# Side-chain recognition between a minibinder and a Mop domain-containing protein

The target was a Mop domain-containing protein from Gammaproteobacteria.

Target sequence: MKISARNQLPGIITEITAGAVNSEVSLRLANDQVLTAIITAASVEKLDLQVGKAAYAIIKASSVMLVTGTAVTTSARNQLAGAVSQVTQGAVNSEVILDMGANISIAAIITKDSCERLELDKGQSAHALIKASCIMLAVDA

Starting minibinder: GKLSRKERRERRKELRVELRETRKEYLKHFKIMKRKGSKGMTQEETKALLEAARKYFRVKHALKQ

All structures and changes in binding described here were computed, and none was measured.

## Position 50 on the binder's second helix

For L50T, the model expected binding to fall. A small, polar threonine replaced the binder's hydrophobic Leu50. Neither version could be placed reliably on the target, so no contacts explained the difference, and the starting design was retained.

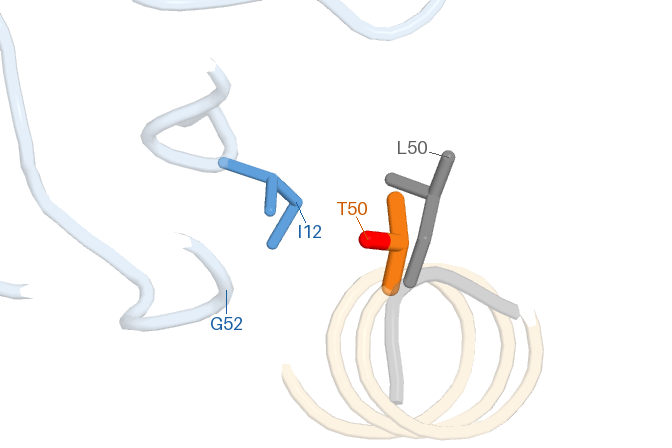
L50T with target Ile12 and Gly52, showing the old side chain in gray, the new one in orange and target residues in blue. In every panel, a dashed line is a polar contact in that particular model; the text goes by what most predictions agree on, which may be fewer bonds.

For L50I, predicted binding to the target was higher. The binder now took a defined position, with Ile50 resting against Gly11 and Ile12 in a target strand. Isoleucine matches leucine in size but branches nearer the backbone, a shape that may have better suited the surface left open by glycine. This mutant became the best design so far.

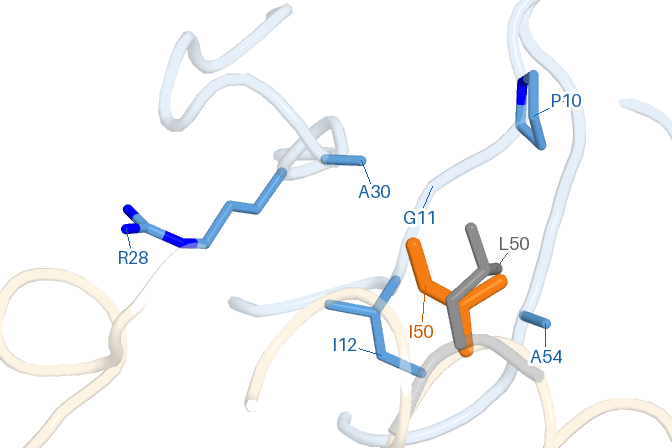
L50I among target Pro10, Gly11, Ile12 and Ala30.

In this binder, I50R was predicted to reduce binding sharply. Ile50 had covered target Gly11 and Ile12, whereas the arginine mutant had no dependable placement. A long, charged side chain was probably hard to accommodate on this largely nonpolar patch.

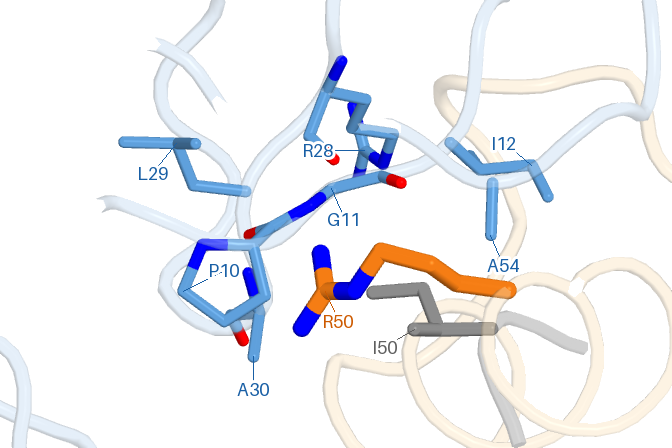
I50R overlaid on the earlier pose, near target Gly11, Ile12 and Arg28.

For I50V, the model expected binding to fall steeply. Valine kept the branching of isoleucine with one carbon fewer, yet the fit against target Gly11 and Ile12 gave way to an uncertain arrangement. The site apparently required reach as well as branching, and Ile50 stayed.

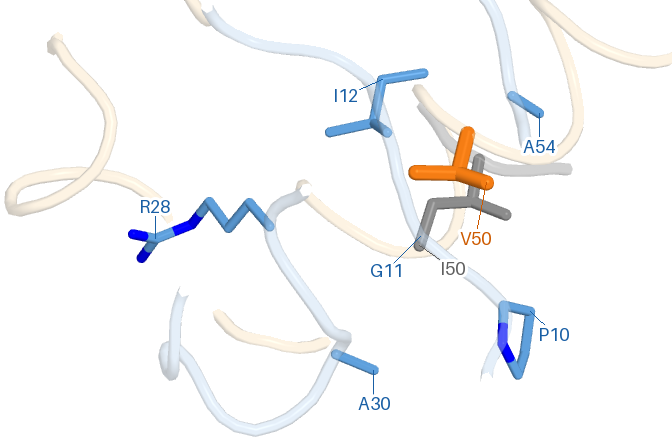
I50V overlaid on the earlier pose, near target Gly11, Ile12 and Ala30.

## The flanks of the interface

For R58V, predicted binding was lower. Arg58, on the binder's second helix, had only grazed target Ala141, so lost contact hardly explained why the mutant lacked a clear placement. Valine's poor helix-forming tendency may have contributed. Arginine was kept.

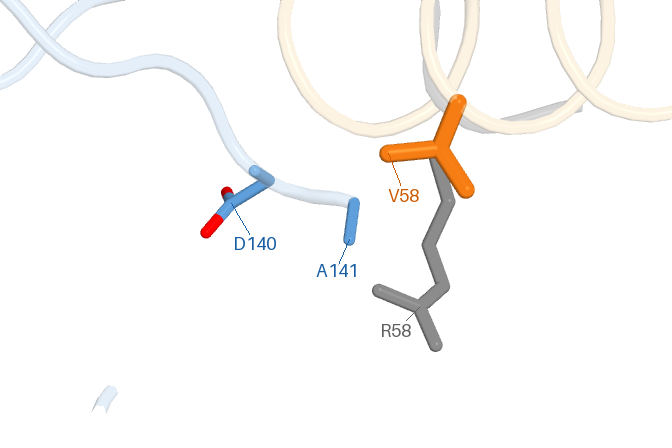
R58V overlaid on the earlier pose, near target Asp140 and Ala141.

In the binder's first helix, Y26I greatly reduced predicted binding. Tyr26 had lain against target Gly52 and hydrogen-bonded to its backbone. Isoleucine is shorter and has no hydroxyl, which could explain why no convincing complex formed. The tyrosine remained.

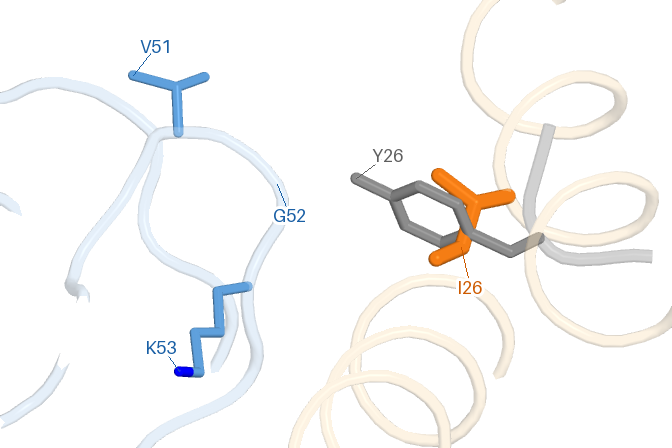
Y26I overlaid on the earlier pose, near target Val51, Gly52 and Lys53.

For F57Y, the model expected binding to fall. Phe57, on the binder's second helix, had leaned on target Gln50 and Lys53, but with tyrosine the binder's position became uncertain. The added hydroxyl may have lacked room or a partner at the tip of the rigid ring. The mutation was dropped.

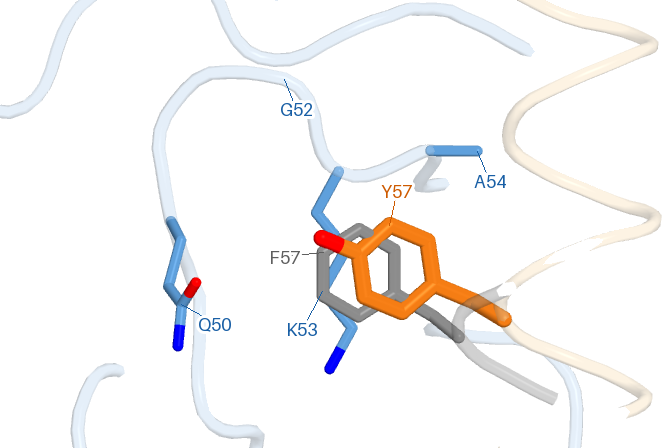
F57Y beside target Gln50, Gly52, Lys53 and Ala54.

For K39F, computed binding was much lower. Lys39, in the binder's loop, had merely brushed target Arg28, and the mutant could not be positioned with confidence. So faint a contact did not account for the cost of exchanging a flexible, charged side chain for an aromatic one. Lysine stayed.

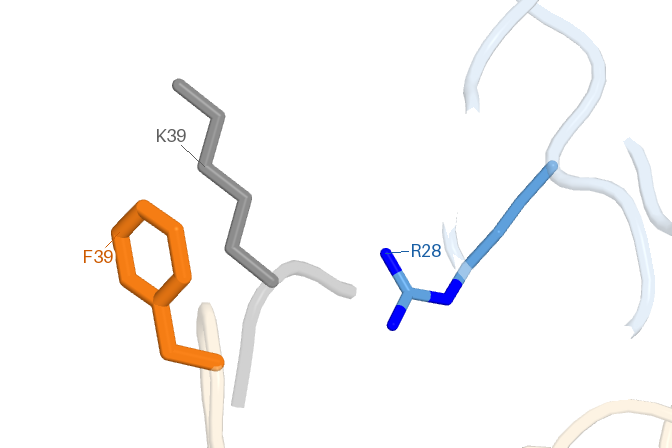
K39F overlaid on the earlier pose, near target Arg28.

## The central face of the second helix

In this binder, R54L boosted predicted binding. Arg54 had touched target Ala54, hydrogen-bonded to Tyr56 and formed a salt bridge with Asp140. Leucine gave up the polar bonds and nestled against target Pro10, Ala54 and Tyr56, while the binder's Ile50 gained contact with target Leu29.

Elsewhere, binder Phe30 lost its contact with target Val51, and binder Ser38 and Met41 lost their backbone hydrogen bonds to target Arg28. The broader hydrophobic packing seemed to outweigh these losses, and L50I/R54L became the best design so far.

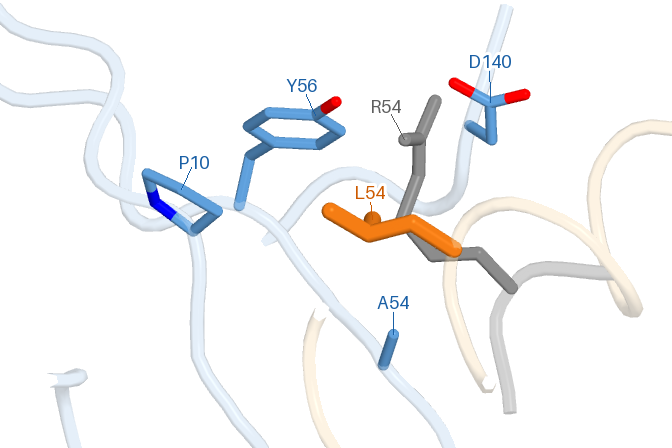
R54L among target Pro10, Ala54, Tyr56 and Asp140.

For A53V, the model expected a large fall in binding. The methyl group of binder Ala53 had met target Ala54, and valine left no well-defined complex. Helix and strand probably lay too close here to admit two more carbons, and alanine was retained.

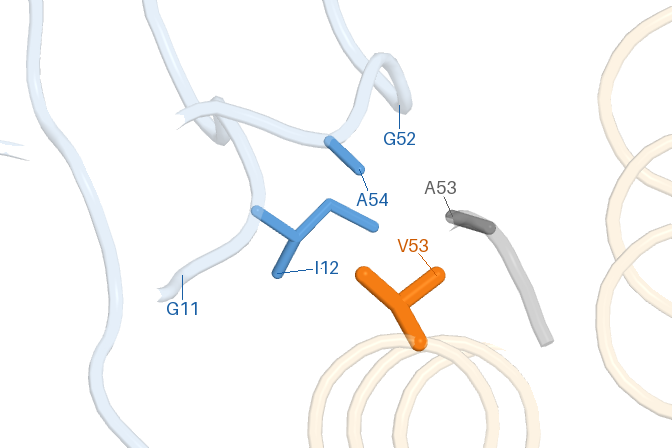
A53V beside target Gly11, Ile12, Gly52 and Ala54.

For I50M, predicted binding was far lower. By now Ile50 contacted target Pro10, Gly11, Ile12, Leu29 and Ala30, whereas methionine gave no reliable placement. Taken with the leucine and valine results, this suggested that the site recognized a particular shape and that hydrophobicity alone was insufficient. Ile50 remained.

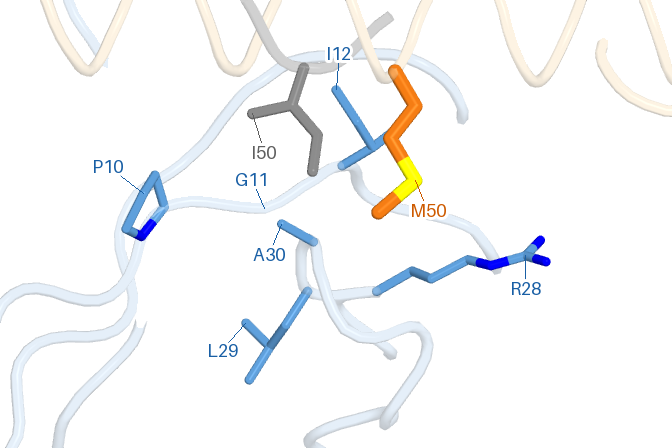
I50M among target Pro10, Gly11, Ile12, Leu29 and Ala30.

In this binder, T46L strongly reduced modelled binding. Thr46 had rested against target Arg28 and hydrogen-bonded to Asp32. The mutant's placement was doubtful, perhaps because leucine removed the hydroxyl and brought nonpolar bulk beside two charged residues. Threonine was kept.

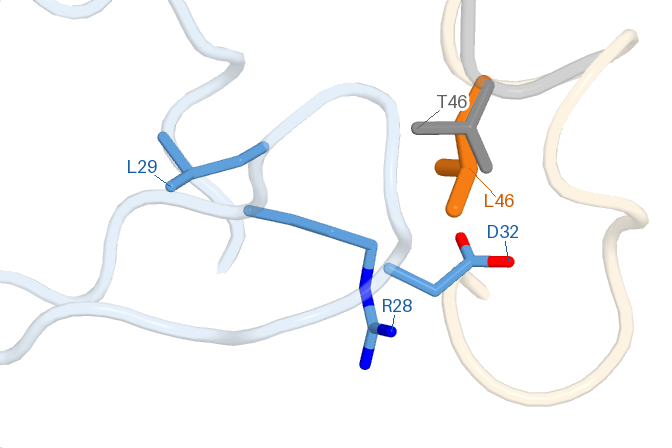
T46L overlaid on the earlier pose, near target Arg28, Leu29 and Asp32.

## The binder's loop and the target strand around Gly52

For S38P, the model expected binding to drop sharply. Ser38, in the binder's loop, had touched target Thr14, while the proline mutant found no settled position. Proline restricts the backbone and lacks an amide hydrogen, so it may have distorted the loop. Serine stayed.

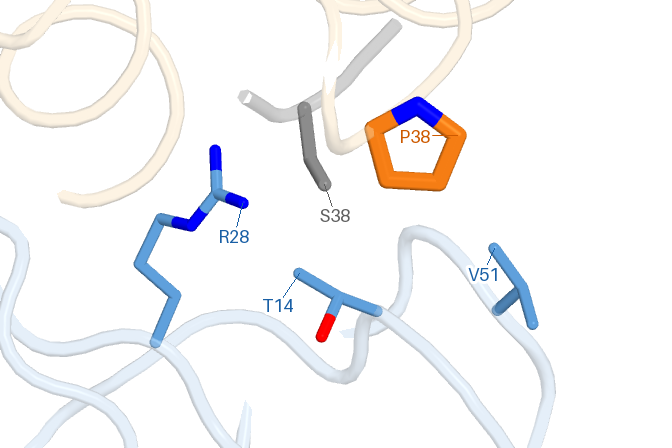
S38P beside target Thr14, Arg28 and Val51.

For A53Q, computed binding was much lower. The contact between binder Ala53 and target Ala54 again gave way to an ill-defined complex. A flexible, polar side chain had now fared poorly, like the branched, nonpolar one, pointing to size as the likely constraint. Alanine remained.

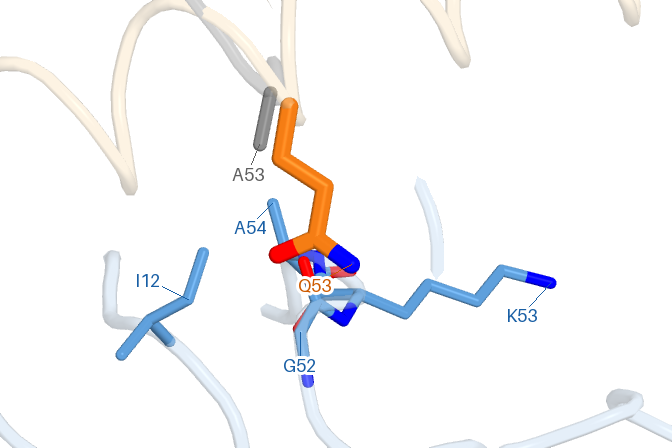
A53Q overlaid on the earlier pose, near target Ile12, Lys53 and Ala54.

In the binder's first helix, F30K was predicted to reduce binding greatly. The ring of Phe30 had covered target Gly52, and with lysine no trustworthy arrangement emerged. Glycine exposes backbone on which a flat ring can lie, a role that a charged chain probably filled poorly. Phenylalanine was retained.

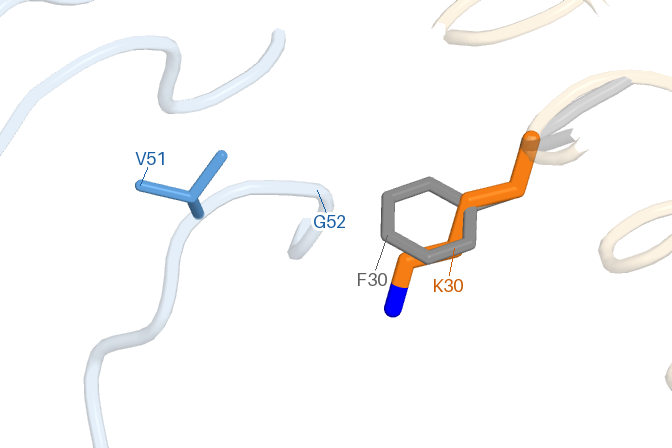
F30K overlaid on the earlier pose, near target Val51 and Gly52.

## The margins of the second helix

For R58Y, the model expected binding to fall steeply. Binder Arg58 had only skimmed target Tyr56, Asp140 and Ala141. Tyrosine instead lay against target Pro10 and Ala30 and hydrogen-bonded to their backbones, with the binder docked differently. Ile50 had occupied that patch, so the new contacts may have come at the expense of a better arrangement. The mutation was dropped.

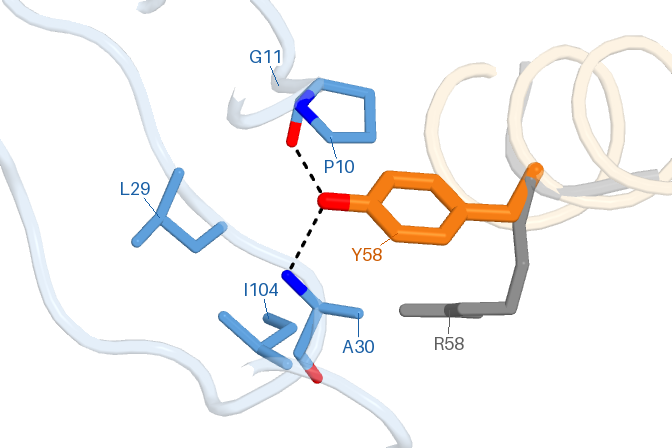
R58Y with the old binder overlaid on the new pose, near target Pro10, Leu29 and Ala30.

For L49S, predicted binding was roughly steady. Serine touched target Ile12, as leucine had, but the binder shifted. Its Tyr26 moved its hydrogen bond from the backbone of target Gly52 to that of Ala54 and packed there, and its Phe30 reached target Lys53. Binder Gln43 and Thr46 lost their hydrogen bonds to target Asn31 and Asp32, respectively. Gains and losses appeared to cancel, and the best design so far kept Leu49.

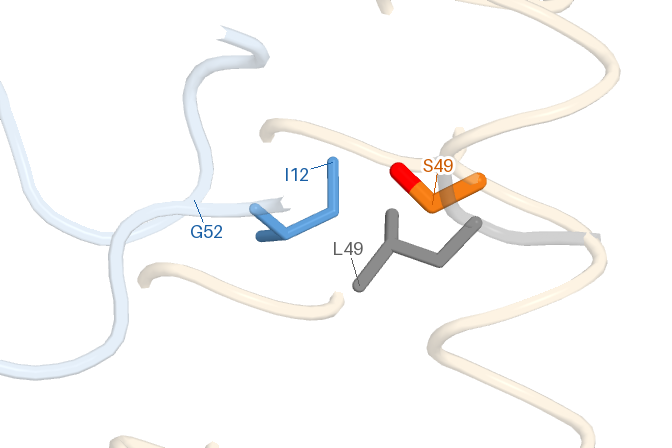
L49S beside target Ile12 and Gly52.

In this binder, F57Q greatly boosted predicted binding. Phe57 had contacted only target Lys53. Glutamine preserved that contact, added one with target Ala54 and hydrogen-bonded to its backbone, while binder His61 came to rest on target Ala141. The flexible amide could probably satisfy the strand's backbone in a way that neither phenylalanine nor the tyrosine tried earlier could. The mutation was kept.

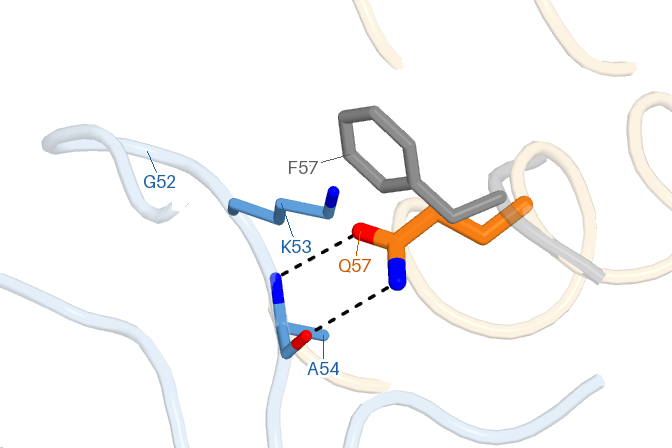
F57Q beside target Gly52, Lys53 and Ala54.

## The interface as a whole

The best design overall was L50I/R54L/F57Q, whose predicted binding far exceeded that of the start and whose interface was modelled with confidence.

Final sequence: GKLSRKERRERRKELRVELRETRKEYLKHFKIMKRKGSKGMTQEETKALIEAALKYQRVKHALKQ

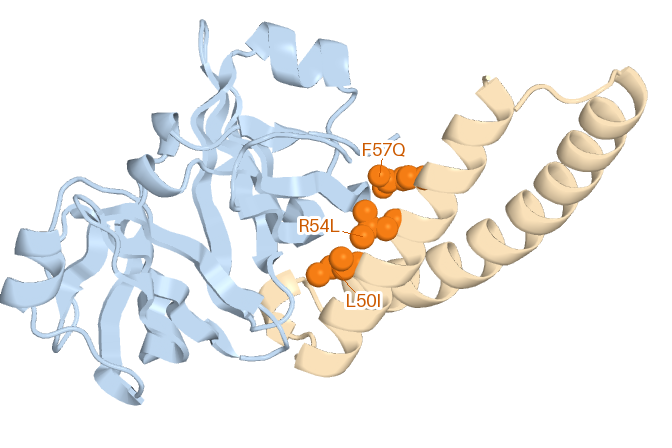
The final complex, with the target in pale blue, the binder in pale orange and side chains that differ from the start as orange spheres.

The predictions favored a closely fitted nonpolar center on the binder's second helix: isoleucine at 50 against target Pro10 to Ile12, Leu29 and Ala30, a small alanine at 53 against target Ala54, and leucine at 54 against target Ala54 and Tyr56.

Around that center, they favored recognition of the target's backbone. Binder Gln57, Tyr26 and Gln43 hydrogen-bonded to it at Ala54, Gly52 and Asn31, respectively, and binder Phe30 supplied a ring over Gly52. In the final model, target Arg28 formed hydrogen bonds with binder Thr46 and the backbone of Ser38 and Met41. Binder Arg58 hydrogen-bonded to target Tyr56 and formed a salt bridge with Asp140.

Binder position 49 tolerated serine, but the predictions weighed against every alternative to isoleucine tried at 50, added bulk at 53, and loss of the rings at 26 and 30. They also disfavored leucine at 46, proline at 38, phenylalanine at 39, aromatic rings at 57, and valine or tyrosine at 58.